# Substitutions in a minibinder against a DUF718 protein

The target is a DUF718 domain-containing protein from Alphaproteobacteria.

Target sequence: MAGFISTVRFLVKEECVDEFIRMHNSPDGINQKGIGIKQYMTQTGDRTFTWIGLFESEDQIAGLRPHLVGELDKIRDLLDEISSEVGLTDPASGPVIWTS

Starting binder: SIEEYKKSFLARLKEVATWYFRSKNWLREIKNYLRDWYEERKGELTEEQRKFVEEVIKNADKILQEFRKEYEKYMKRRRRQ

Computed backbone of the complex, before any changes:
């Protein structure tokens, strides 16, 4: 049961959308190593995506964050800046306040 | 050049830091990340690059607090939009 959720929004370069999707769907691609969490990558528009990670606790994400940042390095060149203020990625996270 | 490396390094550190700012232990976590990153990669850096990264690590509290202030100003403006 997740007690902490993290999301990251991405804007993918138009010419890189197919590669971005391929890298996440390939057996040896990004985020394919088992790290003990359920994850999702959802496409929210033509070039917009949101990664969602479900963690047991804030302590769990703290231990995994270096790995997650390392995986970002593999896709950094596929991304556009979302805006000058946001930069390349737009992370948000917090404790789960309700679940069904 | 070393000047281009310094700018690129700090820009990347600033980006990475935004993933940590919501953690209650964000400063400790970023410092640990940076130190581990350096220990793993220091053999791949030039002497000038190593000196720079070691200086960043030495001054990490100040540098990261400045990044945090910029982030908080952005978050405040975002809520108004």
């Amino acid at each position: 049961m997740a007690g902490f959720i993290s999301t990251v929004r991405f804007l993918v370069k138009e010419e890189c959308v197919d590669e971005f999707i391929r890298m996440h769907n390939s057996p040896d691609g990004i985020n394919q190593k088992g790290i003990g969490i359920k994850q999702y990558m959802t496409q929210t528009g033509d070039r917009t995506f949101t990664w969602i990670g479900l963690f047991e606790s804030e302590d769990q994400i703290a231990g995994l964050r270096p790995h997650l940042v390392g995986e970002l390095d593999k896709i950094r060149d596929l991304l556009d800046e979302i805006s000058s203020e946001v930069g390349l990625t737009d992370p948000a996270s917090g404790p789960v306040i309700w679940t069904s | 050049s070393i000047e281009e490396y310094k700018k690129s390094f700090l820009a990347r550190l600033k980006e990475v830091a935004t993933w940590y700012f919501r953690s209650k232990n964000w400063l400790r976590e970023i410092k640990n990340y940076l130190r581990d990153w350096y220990e793993e990669r220091k053999g791949e850096l030039t002497e000038e690059q190593r000196k720079f990264v070691e200086e960043v690590i030495k001054n990490a509290d100040k540098i990261l607090q400045e990044f945090r202030k910029e982030y908080e100003k952005y978050m405040k403006r975002r809520r108004r939009q």

All structures and binding outcomes described here are computed predictions, not measurements.

## 1. Positions 23, 68 and 74

Given p.Ser23Arg, p.Arg68Asn and p.Tyr74Lys, the binder is expected to bind about as well as the starting design. In its loop, Arg23 gains a salt bridge to target Glu58, packing against Phe4 and a hydrogen bond to the Ser93 backbone. In helix 3, Lys74 keeps the tyrosine's contact with target Glu85 but loses Val86, while position 68 has no lasting contact either way. Gain and loss may cancel, and the starting design stays.

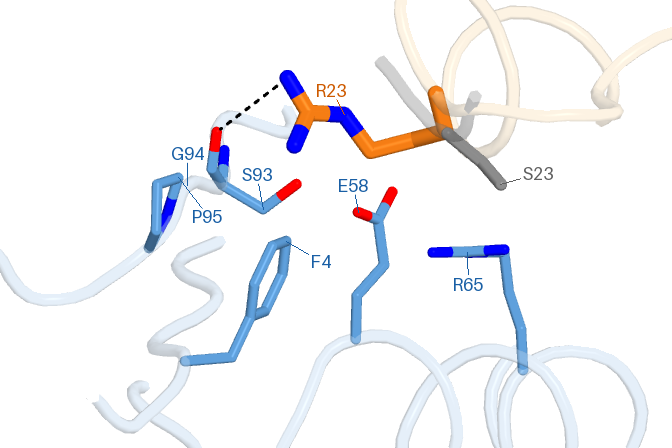
The p.Ser23Arg substitution (old side chain gray, new orange) beside target Phe4, Glu58 and Ser93 (blue). Only one of the repeated predictions is pictured each time, with dashes for its possible hydrogen bonds; a bond that most other predictions lack is treated as absent in the text.

## 2. Positions 24, 29, 74 and 78

Combining p.Lys24Asp, p.Glu29Asp, p.Tyr74Asn and p.Arg78Asn brings a predicted impairment. The variant cannot be placed reliably, so only the old contacts offer clues. Binder Lys24 makes a backbone hydrogen bond with target Glu58, which an aspartate might repel. The other substitutions endanger salt bridges to target Arg65 and Asp90 and packing against Glu85 and Val86. None is kept.

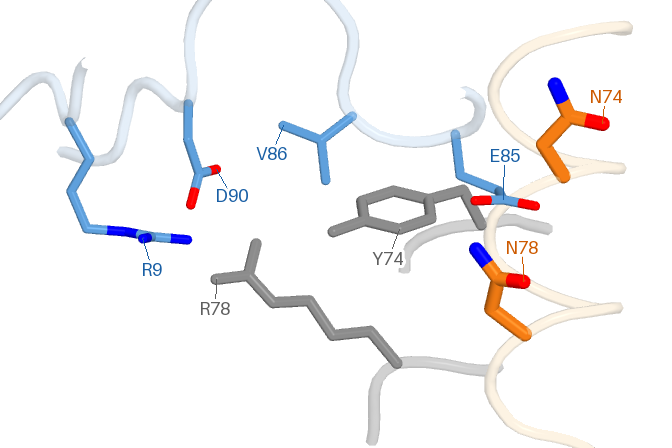
Substitutions p.Tyr74Asn and p.Arg78Asn near target Arg9, Glu85, Val86 and Asp90.

## 3. Positions 16 and 33

This variant carries p.Val16Leu and p.Tyr33Leu, and the computed verdict is weaker binding. In the starting design, which is retained, Val16 of helix 1 and Tyr33 of helix 2 both rest on target Val69, and the tyrosine also covers Pro66. Leucine preserves hydrophobicity but may fit this patch poorly, although no dependable model of the complex shows how.

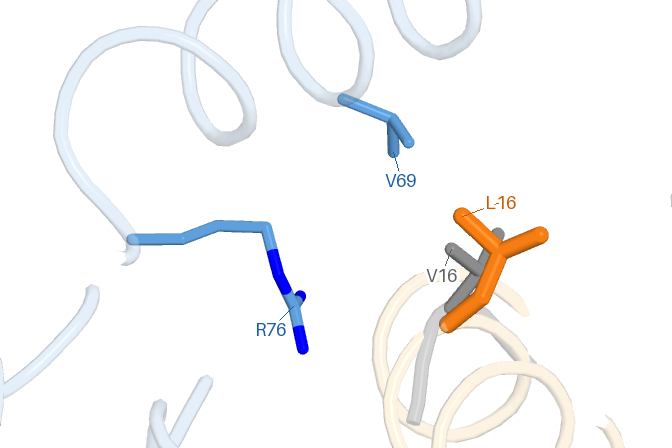
The p.Val16Leu site with target Val69 and Arg76.

## 4. Positions 20 and 78

Relative to the best design so far, the variant with p.Tyr20Ala and p.Arg78Lys is predicted to bind worse and is dropped. Its binding geometry is uncertain. Alanine removes the ring that lies against target Arg65, while lysine keeps the charge that pairs with target Asp90. Losing the ring is the larger chemical change, but the two effects cannot be separated.

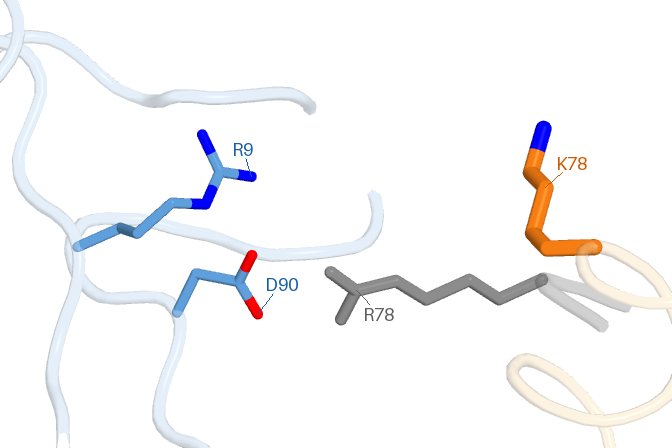
The p.Arg78Lys site with target Arg9 and Asp90.

## 5. Positions 24 and 29

The binder is modified through p.Lys24Arg and p.Glu29Lys, and its predicted affinity falls sharply. Binder Glu29 normally touches target Ala62 and pairs with Arg65, so lysine could turn attraction into repulsion. The loop substitution conserves the charge near target Glu58. No credible complex emerges, and both are discarded.

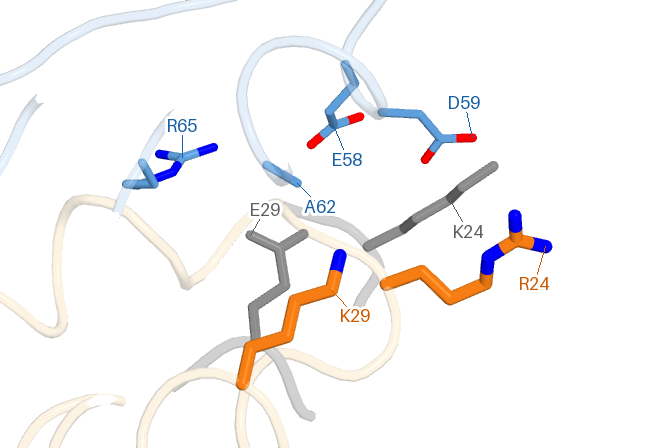
Substitutions p.Glu29Lys and p.Lys24Arg near target Glu58, Ala62 and Arg65.

## 6. Positions 15, 19, 20 and 24

Given p.Glu15Val, p.Trp19Arg, p.Tyr20Trp and p.Lys24Glu, binding is expected to be greatly diminished, and the starting design stands. Binder Trp19 nestles among target Val8, Leu68, Val69, Leu72 and Pro91 and hydrogen-bonds to Thr89. Arginine would bring a charge into this hydrophobic pocket, and Val15 cannot keep the salt bridge to target Arg76. Both are plausible costs, though the variant's placement is unresolved.

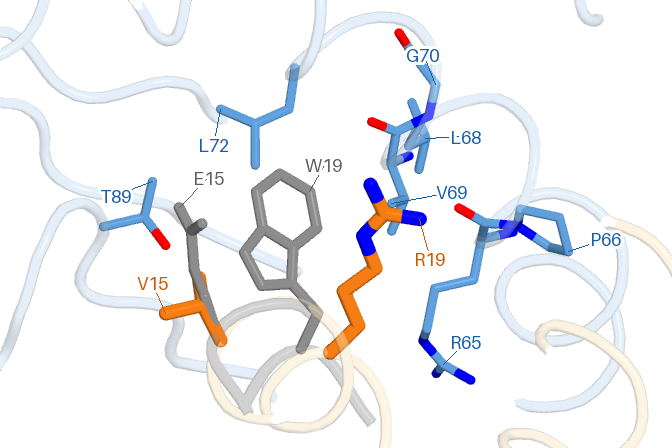
Substitutions p.Trp19Arg and p.Glu15Val, overlaid on the earlier design's pose, with target Leu68, Val69, Leu72 and Thr89.

## 7. Positions 15 and 22

Pairing p.Glu15Asp with p.Arg22Ser brings a predicted improvement. In helix 1, Glu15 pairs with target Arg76 and touches Leu88, whereas the shorter Asp15 hydrogen-bonds to the backbone and side chain of target Thr89. In the loop, Ser22 replaces arginine's packing on target Ser93 with a hydrogen bond, and binder Thr18 now meets target Pro91. Shorter polar side chains may let the helix settle closer. Both substitutions are carried forward.

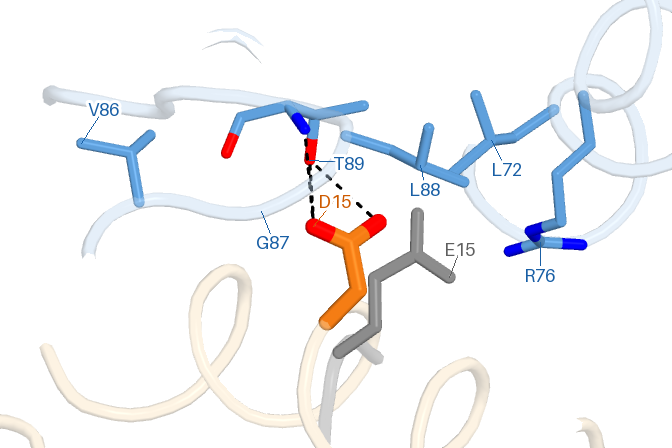
The p.Glu15Asp site with target Arg76, Leu88 and Thr89.

## 8. Positions 12, 15, 18 and 78

This variant carries p.Arg12Tyr, p.Asp15Glu, p.Thr18Ser and p.Arg78Trp, which are computed to destabilize binding. Tyr12 still leans on target Arg76, and Glu15 still hydrogen-bonds to target Thr89. However, Ser18 lacks threonine's methyl group and scarcely reaches target Pro91, and Trp78 gives up the salt bridge to target Asp90. These losses may explain the decline. The set is rejected.

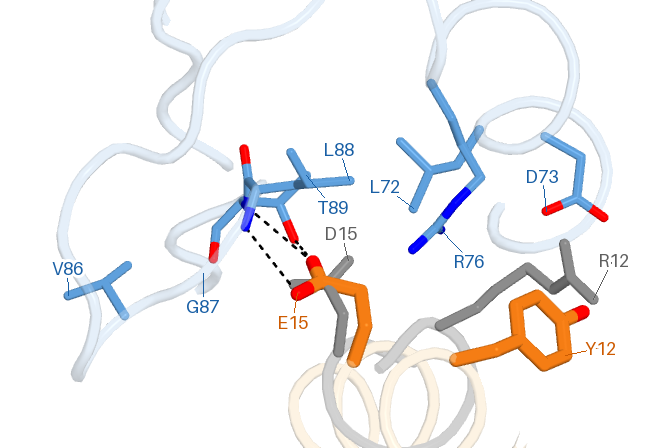
Substitutions p.Asp15Glu and p.Arg12Tyr near target Arg76, Leu88 and Thr89.

## 9. Positions 16 and 29

Relative to the best design so far, the variant with p.Val16Ala and p.Glu29Leu is predicted to bind far worse and is set aside. Alanine offers less surface to target Val69, and leucine cannot form glutamate's salt bridge with target Arg65. Without a trustworthy model of this complex, either loss could be responsible.

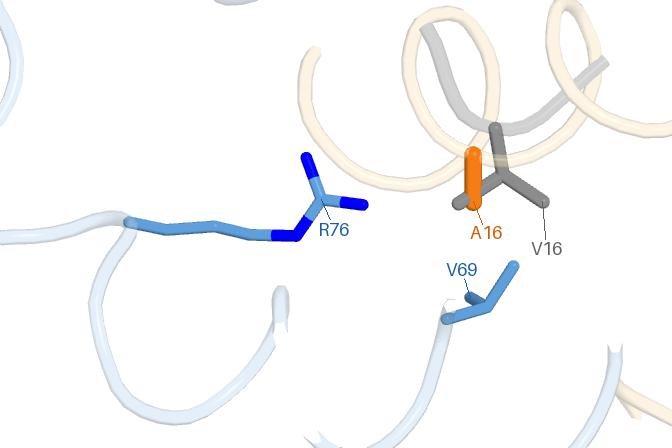
The p.Val16Ala site with target Val69 and Arg76.

## 10. Positions 12, 30 and 46

The binder is modified through p.Arg12Gln, p.Ile30Leu and p.Thr46Ser, and its predicted affinity rises. Gln12 keeps the packing against target Arg76 without placing a second positive charge beside it, and binder Asp15 gains packing with target Leu88. Relief of repulsion is a reasonable inference, although positions 30 and 46, which make no steady contact, could act indirectly. All three are kept.

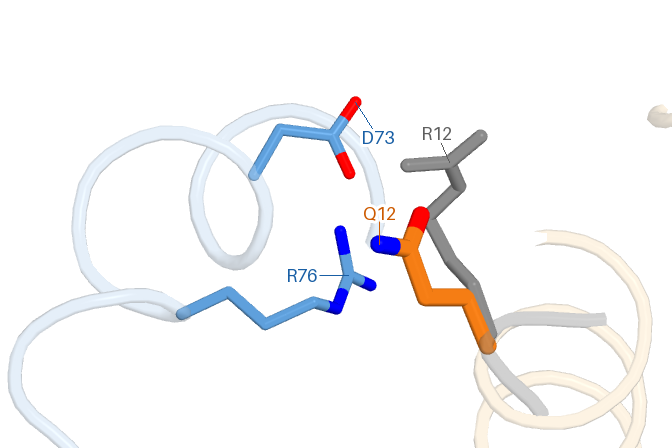
The p.Arg12Gln site with target Asp73 and Arg76.

## 11. Positions 15, 22 and 29

Given p.Asp15Glu, p.Ser22Leu and p.Glu29Ile, much weaker binding is expected. The new hydrophobic side chains can reproduce neither the hydrogen bond to target Ser93 nor the salt bridge to Arg65, and the longer acid may disturb the fit at target Leu88 and Thr89. The variant finds no convincing placement and is not retained.

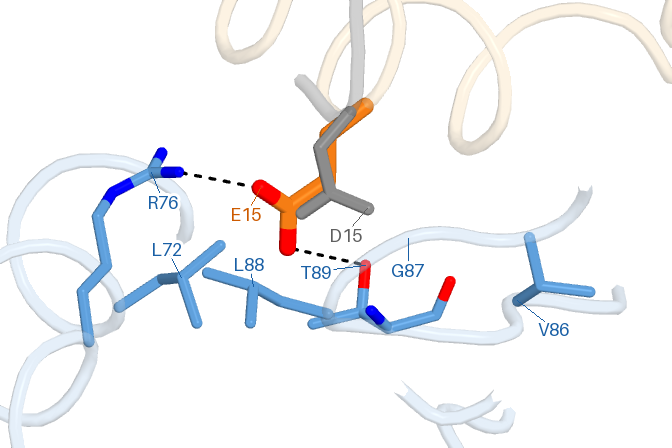
The p.Asp15Glu site with target Arg76, Leu88 and Thr89.

## 12. Positions 45 and 71

Together, p.Leu45Phe and p.Tyr71Arg yield a predicted improvement. Tyr71 in helix 3 has no stable partner, but Arg71 forms a salt bridge with target Asp90 and a hydrogen bond to the Pro91 backbone. Nearby, binder Tyr74 gains hydrogen bonds to target Arg9 and Asp90. Loop position 45 stays out of contact, so the gain may come from helix 3, though no variant isolates it. Both are carried forward.

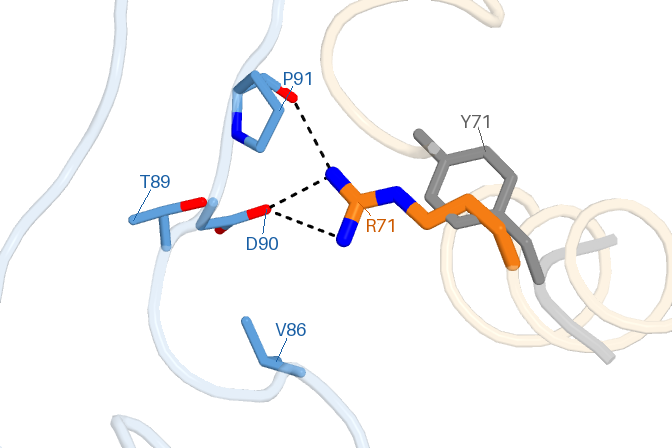
The p.Tyr71Arg site with target Asp90 and Pro91.

## 13. Positions 12, 18, 29 and 33

This variant carries p.Gln12Asn, p.Thr18Gln, p.Glu29Asp and p.Tyr33Gly, and the computed verdict is stronger binding. Asn12 stays against target Arg76. Gln18 keeps threonine's contact with target Pro91 and reaches far enough to hydrogen-bond to the backbone of Val86 and Thr89.

In helix 2, Asp29 loses the salt bridge to target Arg65, and Gly33 largely vacates target Pro66 and Val69. Binder Asp36 and Trp37 take over that surface, the tryptophan also hydrogen-bonding to target Asp73. Binder Arg71 loses its bonds to target Asp90 and Pro91, as Tyr74 does its bond to target Arg9. The gains apparently outweigh these losses, and all four substitutions are kept.

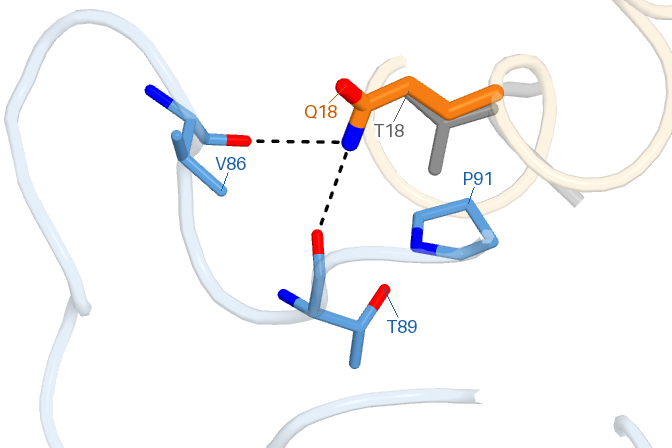
The p.Thr18Gln site with target Val86, Thr89 and Pro91.

## 14. Positions 15, 18, 20 and 41

Relative to the best design so far, the variant with p.Asp15Leu, p.Gln18Thr, p.Tyr20Arg and p.Arg41Lys is predicted to bind far worse and is discarded. Its orientation is uncertain, but Leu15 and Thr18 would probably forfeit hydrogen bonds to the target loop from Val86 to Thr89. Arg20 would also put a like charge beside target Arg65. The original Arg41 only grazes the target.

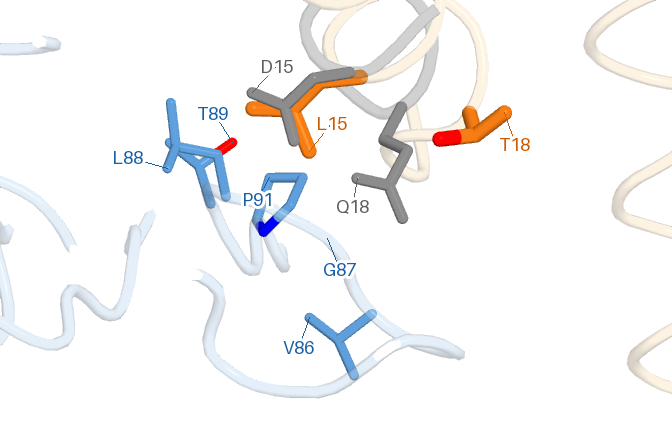
Substitutions p.Asp15Leu and p.Gln18Thr, overlaid on the earlier design's pose, with target Val86, Leu88, Thr89 and Pro91.

## 15. Positions 12 and 18

The binder is modified through p.Asn12Lys and p.Gln18Ala, and its predicted affinity falls steeply. New salt bridges join binder Lys12, Asp15 and Arg77 to target Asp73, Arg76 and Glu85, respectively. Ala18 still touches target Pro91 but loses the hydrogen bonds to the Val86 and Thr89 backbone. Those bonds may be worth more than the added ion pairs, and Lys12 also returns a positive charge to the vicinity of target Arg76. Neither substitution is kept.

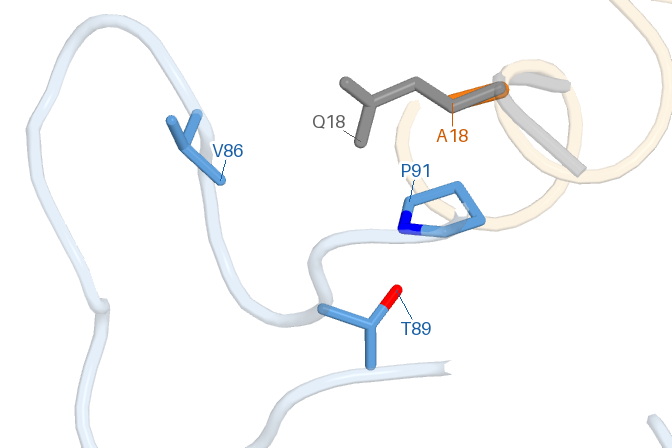
The p.Gln18Ala site with target Val86, Thr89 and Pro91.

## 16. Positions 22, 41 and 78

Given p.Ser22Tyr, p.Arg41Ile and p.Arg78Lys, binding is expected to be greatly diminished, and the variant is dropped. All three original residues make only glancing contact. Tyr22 now lies against target Ser93, Lys78 pairs with target Asp90, and Ile41 has no steady partner. However, the binder shifts, losing Tyr74's packing on target Pro91 and Arg77's hydrogen bond to the target Glu85 backbone. The bulk of Tyr22 is one possible cause.

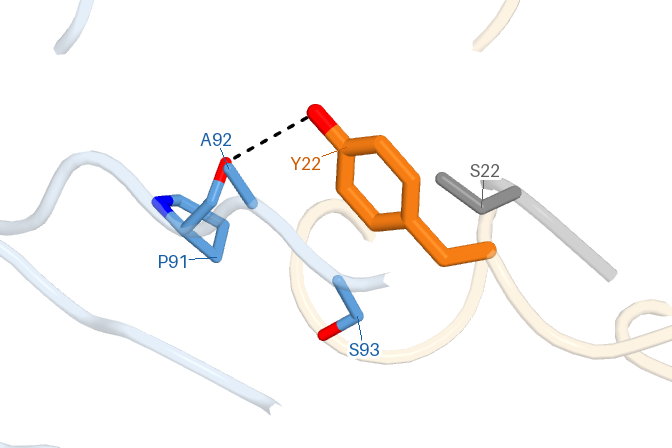
The p.Ser22Tyr site with target Pro91, Ala92 and Ser93.

## The resulting design and what the target favors

The best design overall is variant 13, which builds on variants 7, 10 and 12 and is predicted to bind far better than the start.

Final binder: SIEEYKKSFLANLKDVAQWYFSSKNWLRDLKNGLRDWYEERKGEFSEEQRKFVEEVIKNADKILQEFRKEREKYMKRRRRQ

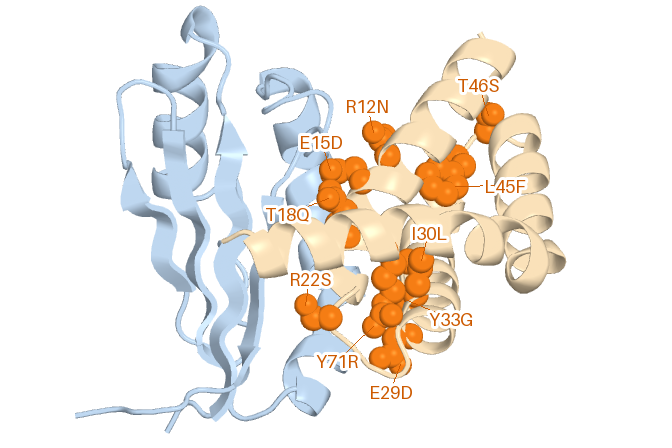
The final complex, with the target pale blue, the binder pale orange and side chains that differ from the start as orange spheres.

The predictions favor an interface centered on binder helix 1. Trp19 fills the hydrophobic pocket, Val16 meets target Val69, and Tyr20 lies against target Arg65. A short acid at position 15 and a long amide at position 18 hydrogen-bond to the target backbone between Val86 and Thr89, while a neutral amide at position 12 suits target Arg76. From helix 2, Asp36 and the aromatic Trp37 cover target Pro66 and Val69. From helix 3, Tyr74 engages target Pro91, and the basic Arg77 and Arg80 engage target Glu85.

Because every variant combines substitutions, the cautions are inferences. The predictions disfavor positive charge at binder positions 12, 19, 20 and 29, hydrophobic residues at 15 and 29, bulk at 22, a shortened side chain at 18, and resizing Val16. They favor preserving the pocket contacts and backbone hydrogen bonds over adding salt bridges at their expense.